# Designing a minibinder against a Psychrobacter thioredoxin family protein

The target is a thioredoxin family protein from Psychrobacter, and the sequence used may be a single domain of it. The site spans the loop leading into its Cys-His-Leu-Cys motif, an acidic stretch with neighboring methionines, and a loop containing adjacent threonines.

Target sequence: MHNGNNIKALRARIIEASPNLCSAESSDKWWLLGTSGCHLCEIAEQLMVRFQSVQPITYENVDIADFNEDLMMEFATTIPVILTPSKRLDYPFSVMDLQQLLAHN

Starting binder, 76 residues: NKKKKEIRKVIIQMAQYQNKYDDGEMKEILMENLRKRIKKLEGLEEEKEIAKYYLRKLEKGELTKEELREFLREIQ

The predicted pose of the binder on its target:
Amino acid sequence: MHNGNNIKALRARIIEASPNLCSAESSDKWWLLGTSGCHLCEIAEQLMVRFQSVQPITYENVDIADFNEDLMMEFATTIPVILTPSKRLDYPFSVMDLQQLLAHN
Amino acid sequence: NKKKKEIRKVIIQMAQYQNKYDDGEMKEILMENLRKRIKKLEGLEEEKEIAKYYLRKLEKGELTKEELREFLREIQ
Repeated sequence: MHNGNNIKALRARIIEASPNLCSAESSDKWWLLGTSGCHLCEIAEQLMVRFQSVQPITYENVDIADFNEDLMMEFATTIPVILTPSKRLDYPFSVMDLQQLLAHN
Repeated sequence: NKKKKEIRKVIIQMAQYQNKYDDGEMKEILMENLRKRIKKLEGLEEEKEIAKYYLRKLEKGELTKEELREFLREIQ
């Protein structure tokens, strides 16, 4: 898991590579990186929806198919990935991992 | 381009097929989904033929990560 400075730089690269991401409104949200047709990404989002129903988080789906070539290929084998403003969590993850992620903001 | 985004998703699924799944049943499901997604590429006939070429290599277990990057460059 990367430290906050590395994650801040990675999130900046993603904002530049994703025309659908509004930087001002997205800066505090969790991002669920994935794409449609990705089976593990569907499982991860089901978990996120259930977690959101009982915890006060906001998240956006971020489609890596919108990224530039290098960034897309960087994530193609690791998605689904959660990026918070300071932390990265790669699948597999559980509710306990999400709770820990929230606690360590 | 929305149409080229669908081919990029094919490339992502090919990468997932090679690297995320050890389960033969799940790999068969993903392969069938790849075939269906390629078949549905309307209006992208040249790119569809390119995708079929790389799919045959994937089915043979001969597709490399470098070749996936080449595929991505060919459709840009």

All structures and outcomes here come from computer prediction, not from experiment. Each design is made from the incumbent, the best design so far, and compared with it. Residues belong to the binder unless marked as the target's.

## 1. Positions 11, 16, 20 and 73

The edits are p.Ile11Phe, p.Gln16Leu, p.Lys20Pro and p.Arg73Glu. Ile11 grazes target Met72 and Met73, Gln16 hydrogen-bonds to the target Ala76 backbone, Lys20 lies against target Leu40 and Thr78, and Arg73 pairs with target Glu69.

The design is a poorer predicted binder. Phe11 and Leu16 add packing, but the backbone bond goes, Pro20 loses contact, and Glu73 sits near target Glu69. Lost polar contacts and charge repulsion may outweigh the hydrophobic gain.

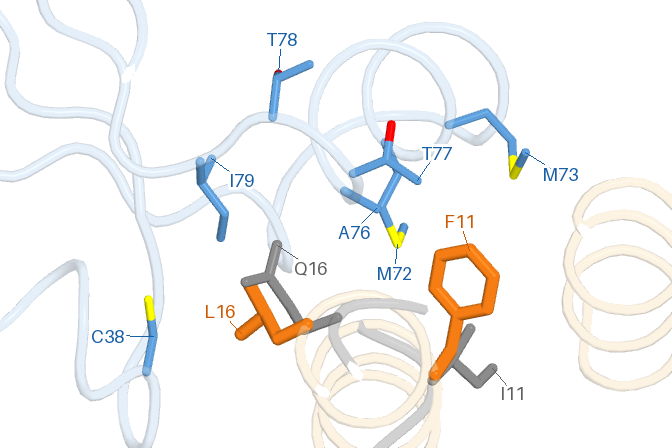
Edits p.Gln16Leu and p.Ile11Phe near target Cys38, Met72, Met73, Ala76 and Ile79, with old side chains gray, new ones orange and target residues blue. These views use one predicted model apiece and draw its polar contacts as dashes; the description keeps to bonds found in a majority of the models.

## 2. Positions 30 and 37

Both p.Leu30Ala and p.Arg37Lys fall in helix 2. Leu30 has no stable target contact, and Arg37 only brushes target Ser36 and Gly37.

Predicted affinity is higher, and this design becomes the incumbent. Neither new residue holds the target and Tyr21 leaves target Leu40, so the contacts do not explain the gain.

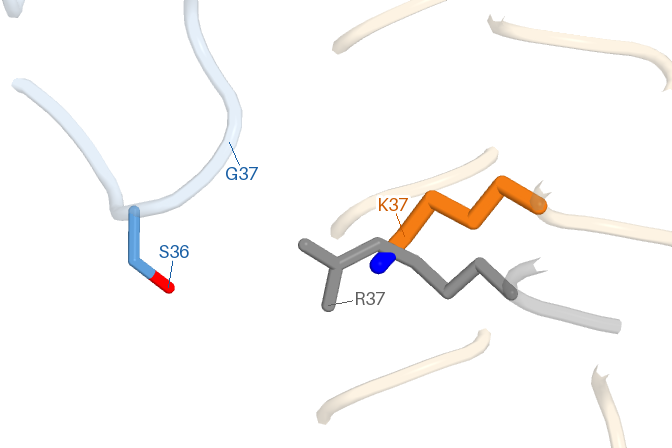
Edit p.Arg37Lys beside target Ser36 and Gly37.

## 3. Positions 13, 20 and 37

This design combines p.Gln13Leu, p.Lys20Arg and p.Lys37Met. Gln13 skims target Gly37, and Lys37 has no lasting contact. Lys20 rests on target Leu40 and Thr78 and bonds to the target Tyr91 backbone.

Computed binding is essentially unchanged, so the incumbent stays. Leu13 covers target Gly37 and Cys38, and Arg20 bonds to the backbone of target Thr78 and Ile79. Gln16 loses its bond to target Ala76, however, so gains and losses may cancel.

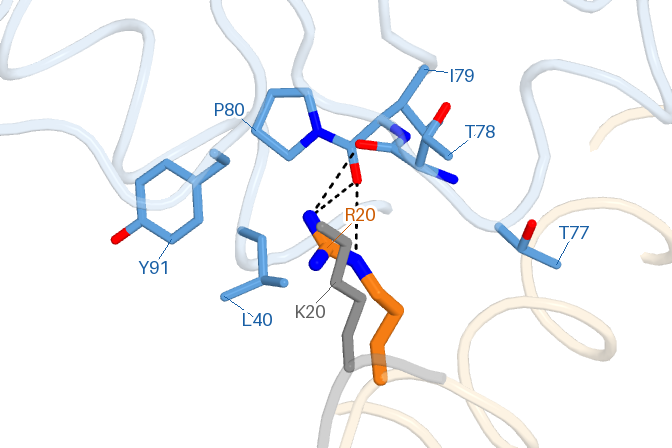
Edit p.Lys20Arg among target Leu40, Thr77, Thr78, Ile79 and Tyr91.

## 4. Positions 13, 16 and 20

Here p.Gln13Leu comes with p.Gln16Asn and p.Lys20Gln. Gln13 and Lys20 start as in design 3, and Gln16 bonds to the backbone of target Ala76 and Ile79.

By the model, this design is more likely to bind, and it takes over as incumbent. Leu13 again covers target Gly37 and Cys38. Asn16 keeps the backbone bonds, Gln20 bonds to the backbone of target Thr78 and Ile79, and Tyr21 now bonds to that of target His39 and Leu40. Amides can both donate and accept hydrogen bonds, which probably suits this exposed backbone, though no edit is isolated.

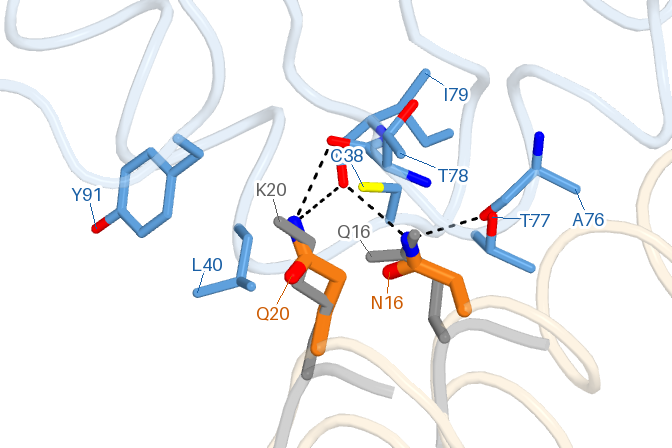
Edits p.Lys20Gln and p.Gln16Asn near target Ala76, Thr78 and Ile79.

## 5. Positions 13, 21 and 76

The edits are p.Leu13Thr, p.Tyr21Met and p.Gln76Thr. Leu13 lies over target Gly37 and Cys38, Tyr21 bonds to the backbone of target His39 and Leu40, and Gln76 has no stable contact.

Computed binding goes down. The shorter Thr13 only grazes its loop, while Met21 rests on target Leu40 without tyrosine's hydrogen bonds. A looser hold around the target's cysteine motif is the likely cost.

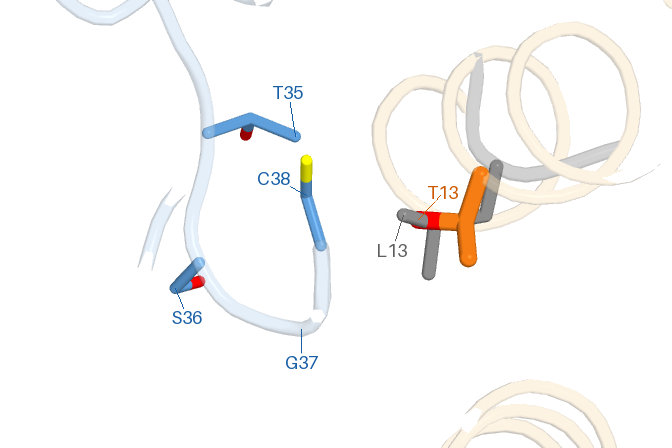
Edit p.Leu13Thr beside target Thr35, Ser36, Gly37 and Cys38.

## 6. Positions 9, 19, 50 and 75

This design carries p.Lys9Arg, p.Asn19Ala, p.Ile50Met and p.Ile75Val. Lys9 contacts target Ser36 and Ala65 and forms a salt bridge with target Asp63. Asn19 rests on target Thr77, while Ile50 and Ile75 make no stable target contact.

The result is a better predicted binder and the new incumbent. Arg9 keeps the salt bridge, Ala19 still meets target Thr77, and Lys37 reaches target Ser36. Alanine may steady helix 1, but these modest contact changes leave the cause open.

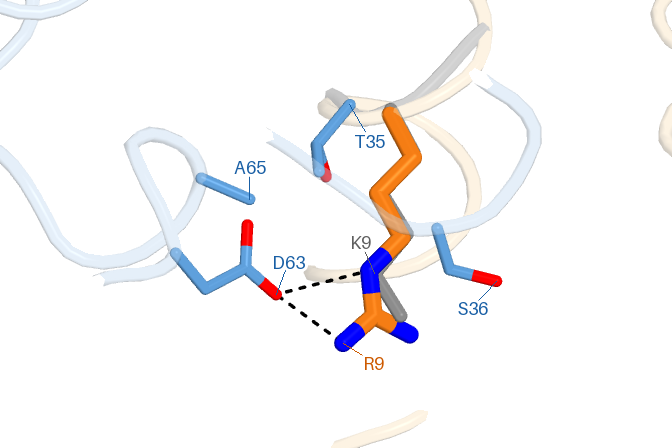
Edit p.Lys9Arg near target Ser36, Asp63 and Ala65.

## 7. Positions 5, 13, 16 and 69

The edits are p.Lys5Asp, p.Leu13Tyr, p.Asn16Phe and p.Arg69Lys. Lys5 pairs with target Asp63 and Asp66, and Arg69 with target Glu69 and Asp70. Leu13 covers target Gly37 and Cys38, and Asn16 bonds to the backbone of target Ala76 and Ile79.

Predicted affinity is far lower, and the model cannot place the binder reliably. With no contacts to read, plausible causes are an aspartate facing the acidic patch and aromatic rings crowding the target's loops.

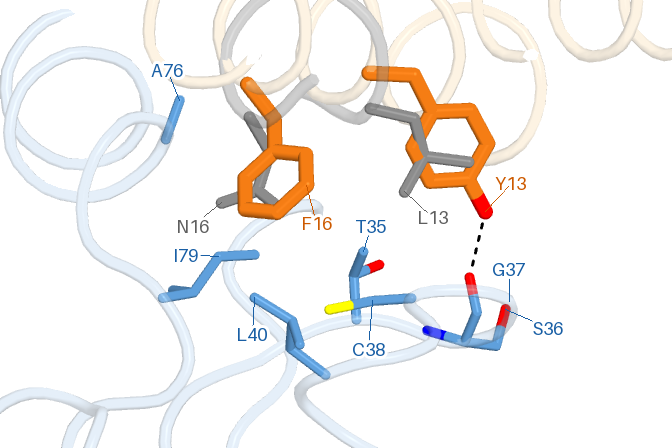
Edits p.Asn16Phe and p.Leu13Tyr with target Gly37, Cys38, Ala76 and Ile79.

## 8. Positions 19, 26, 37 and 76

This design joins p.Ala19Pro, p.Met26Glu, p.Lys37Ala and p.Gln76Asn. Ala19 touches target Thr77, and Met26 lies on target His39 and Leu40. Lys37 bonds to target Ser36, and Gln76 to target Glu69.

The model finds it less likely to bind. Asn76 keeps its bond, but Pro19 and Ala37 lose contact, Glu26 gives up target Leu40, and Gln20 slips off target Thr78. Proline may distort the end of helix 1, and glutamate is a weak partner for a leucine.

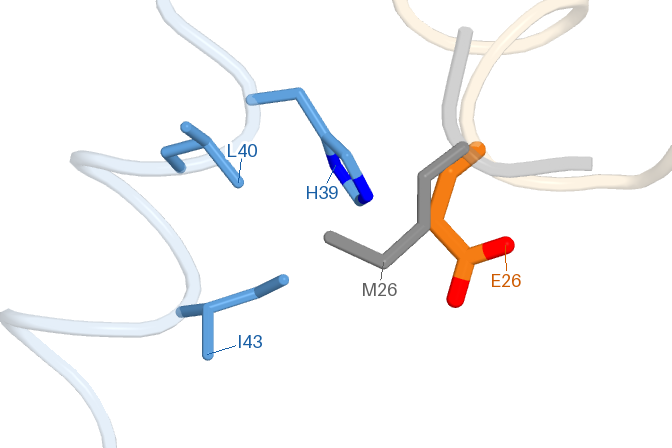
Edit p.Met26Glu near target His39, Leu40 and Ile43.

## 9. Positions 9, 12, 20 and 72

The edits are p.Arg9Ala, p.Ile12Lys, p.Gln20His and p.Leu72Met. Arg9 pairs with target Asp63, and Ile12 nestles among target Thr35, Ile64, Ala65, Met72 and Ala76. Gln20 bonds to the backbone of target Thr78 and Ile79, and Leu72 lies against target Glu69, Met72 and Met73.

Computed binding drops sharply, and no dependable arrangement emerges. Burying Lys12 in a largely nonpolar pocket is the leading suspect, although the other edits may contribute.

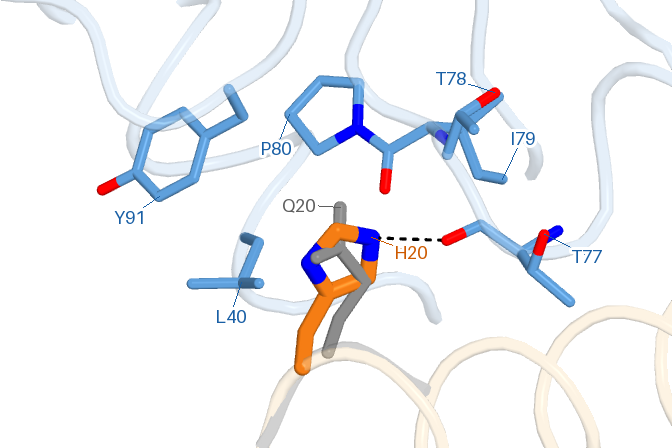
Edit p.Gln20His with target Leu40, Thr78 and Ile79.

## 10. Positions 9, 37 and 53

Here the edits are p.Arg9Lys, p.Lys37Ser and p.Tyr53Lys. Arg9 pairs with target Asp63, both Arg9 and Lys37 touch target Ser36, and Tyr53 has no stable contact.

Predicted affinity holds about level, and the incumbent remains. Lys9 bonds to target Ser36 without the salt bridge, and Ser37 loses contact. Both lost interactions appear dispensable, so Arg9 alone probably does not explain design 6.

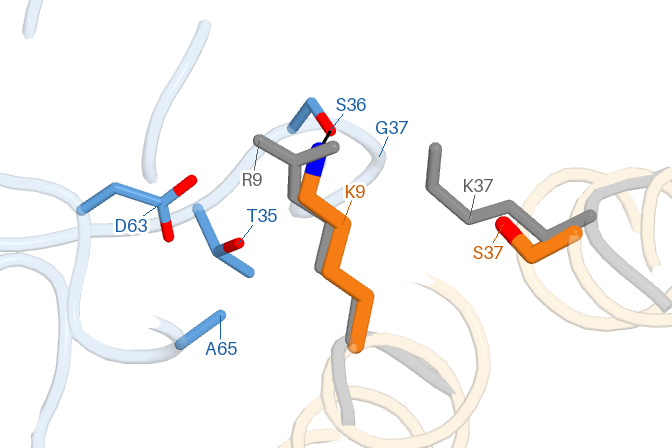
Edits p.Arg9Lys and p.Lys37Ser near target Ser36, Gly37 and Asp63.

## 11. Positions 37, 54 and 76

This design makes p.Lys37Ala, p.Tyr54Leu and p.Gln76Asn. Lys37 bonds to target Ser36 and Gln76 to target Glu69, while Tyr54 has no lasting contact.

It is about as likely to bind, by the model, and is not carried forward. Both hydrogen bonds fade with little apparent cost. Design 8 shares the edits at 37 and 76, which points to Pro19 or Glu26 as the cause of its decline.

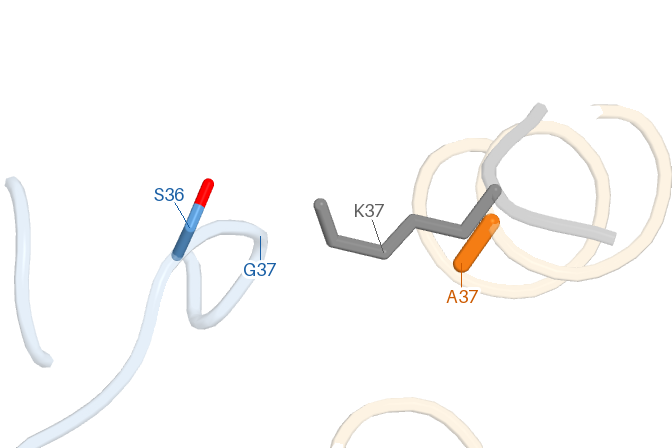
Edit p.Lys37Ala beside target Ser36 and Gly37.

## 12. Positions 15, 16 and 20

The edits p.Ala15Val, p.Asn16Phe and p.Gln20Asn all lie in helix 1. Ala15 brushes target Ala76 and Thr77, while Asn16 and Gln20 bond to the backbone of target Ala76, Thr78 and Ile79 between them.

This is a much poorer predicted binder. Val15 meets target Met73 and Ala76, and Phe16 meets target Cys38, Leu40 and Ile79, but the backbone bonds vanish and the shorter Asn20 hardly reaches the target. As in design 1, added packing seems unable to replace those bonds.

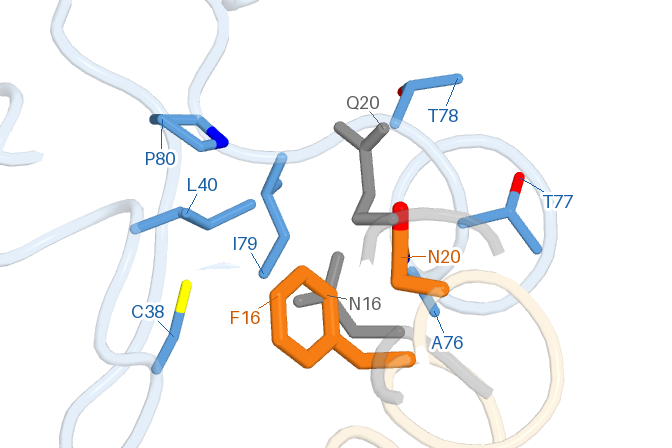
Edits p.Asn16Phe and p.Gln20Asn among target Cys38, Leu40, Thr77 and Ile79.

## 13. Positions 11, 19, 29 and 68

This design combines p.Ile11Leu, p.Ala19Val, p.Ile29Tyr and p.Leu68Val. Ile11 rests on target Met73, which Leu68 grazes. Ala19 touches target Thr77, and Ile29 touches target His39.

Predicted affinity falls steeply. Leu11 loses its contact, but the others keep their partners, so the contacts hardly explain so large a drop. Altered packing within the binder is one possibility.

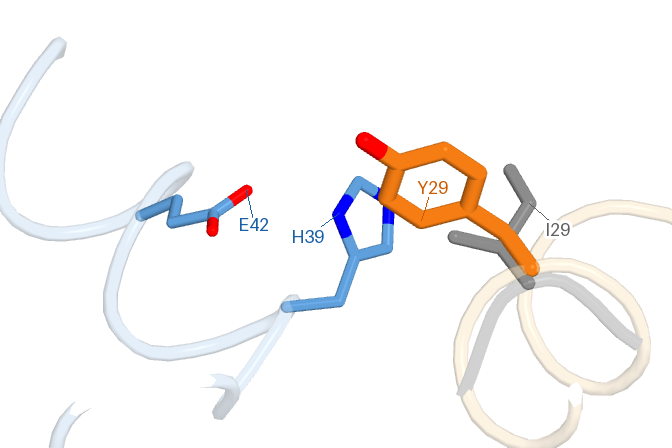
Edit p.Ile29Tyr near target His39 and Glu42.

## 14. Positions 20, 37, 73 and 76

The edits are p.Gln20Glu, p.Lys37Arg, p.Arg73Glu and p.Gln76Met. Gln20 bonds to the backbone of target Thr78 and Ile79, and Lys37 to target Ser36. Arg73 skims target Glu69, to which Gln76 bonds.

Computed binding goes down. Arg37 adds a bond to the target Ser36 backbone, but Glu20 loses its backbone bonds, probably because a carboxylate cannot donate to carbonyls. Met76 only packs against target Glu69, and Glu73 may be unwelcome near that acid.

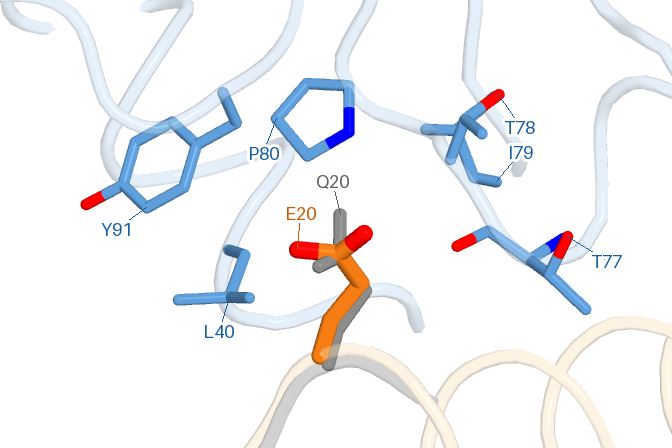
Edit p.Gln20Glu with target Leu40, Thr78 and Ile79.

## 15. Positions 9, 15, 21 and 69

This design carries p.Arg9Glu, p.Ala15Gln, p.Tyr21Trp and p.Arg69Asp. Arg9 pairs with target Asp63, and Arg69 with target Glu69 and Asp70. Ala15 brushes target Ala76 and Thr77, and Tyr21 bonds to the backbone of target His39 and Leu40.

The model rates it far less likely to bind. Gln15 gains packing, but Glu9 faces target Asp63, Asp69 forms no salt bridges, and Trp21 loses contact. Reversing charges against an acidic surface probably accounts for much of the loss.

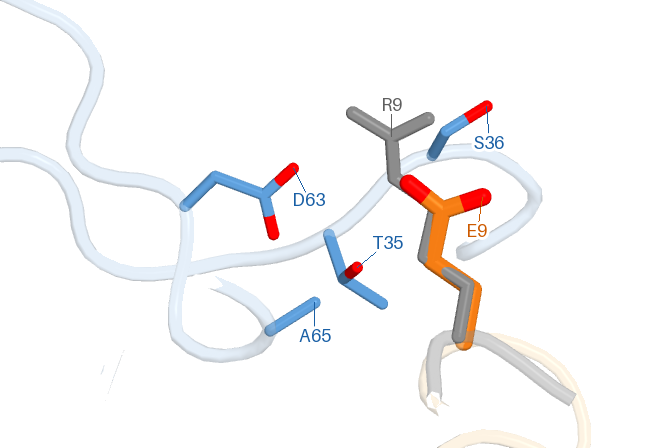
Edit p.Arg9Glu near target Ser36 and Asp63.

## 16. Positions 9, 12 and 72

The edits are p.Arg9Ile, p.Ile12Val and p.Leu72Phe. Arg9 touches target Ser36 and Asp63, Ile12 fills the pocket between target Thr35 and Met72, and Leu72 lies against target Glu69, Met72 and Met73.

Computed binding barely moves, leaving the incumbent in place. Ile9 keeps only target Ser36, Val12 retains most of the pocket, and Phe72 still meets target Glu69 and Met72. Position 9 apparently needs no positive charge, and the other two seem to accept these nonpolar swaps.

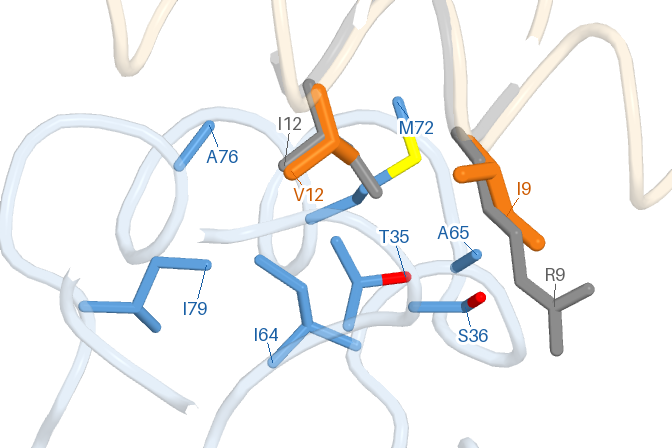
Edits p.Ile12Val and p.Arg9Ile near target Thr35, Ser36, Ile64, Met72 and Ala76.

## The best design

Design 6 is the overall best, with a confidently modelled interface and far higher predicted affinity than the start. It carries p.Lys9Arg, p.Gln13Leu, p.Gln16Asn, p.Asn19Ala, p.Lys20Gln, p.Leu30Ala, p.Arg37Lys, p.Ile50Met and p.Ile75Val.

Final sequence: NKKKKEIRRVIILMANYQAQYDDGEMKEIAMENLRKKIKKLEGLEEEKEMAKYYLRKLEKGELTKEELREFLREVQ

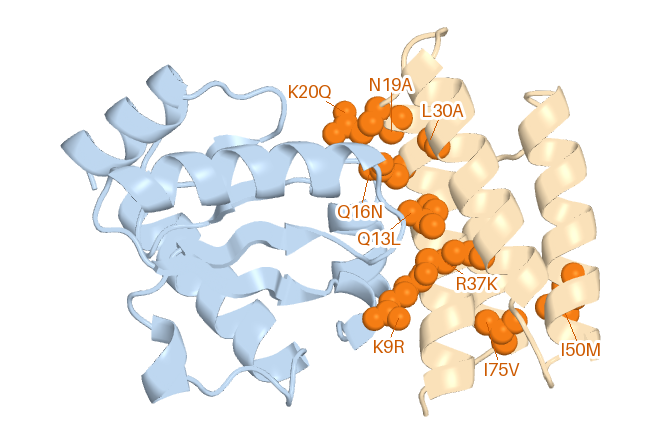
The whole final complex, with the target pale blue, the binder pale orange and side chains that differ from the start as orange spheres.

## What this target wants

Because edits came in groups, these preferences are inferences. The predictions favor an interface carried mainly by helix 1, with Ile or Val at 12 in the target's nonpolar pocket, Leu13 over target Gly37 and Cys38, and Arg8 bonding to the backbone of target Ala65 and Phe67. They favor the amides Asn16 and Gln20 along the backbone from target Ala76 to Ile79, with small alanines at 15 and 19. Tyr21 and Met26 cover target His39 and Leu40, while Ile11 and a nonpolar residue at 72 meet the target's methionines.

Against the acidic patch, the predictions favor Lys5 and Arg69, while positions 9, 37 and 76 allow some variety. They disfavor acids at 5, 9, 20, 69 or 73, a charge at 12, proline at 19 or 20, and hydrophobic bulk in place of the backbone hydrogen bonds at 16.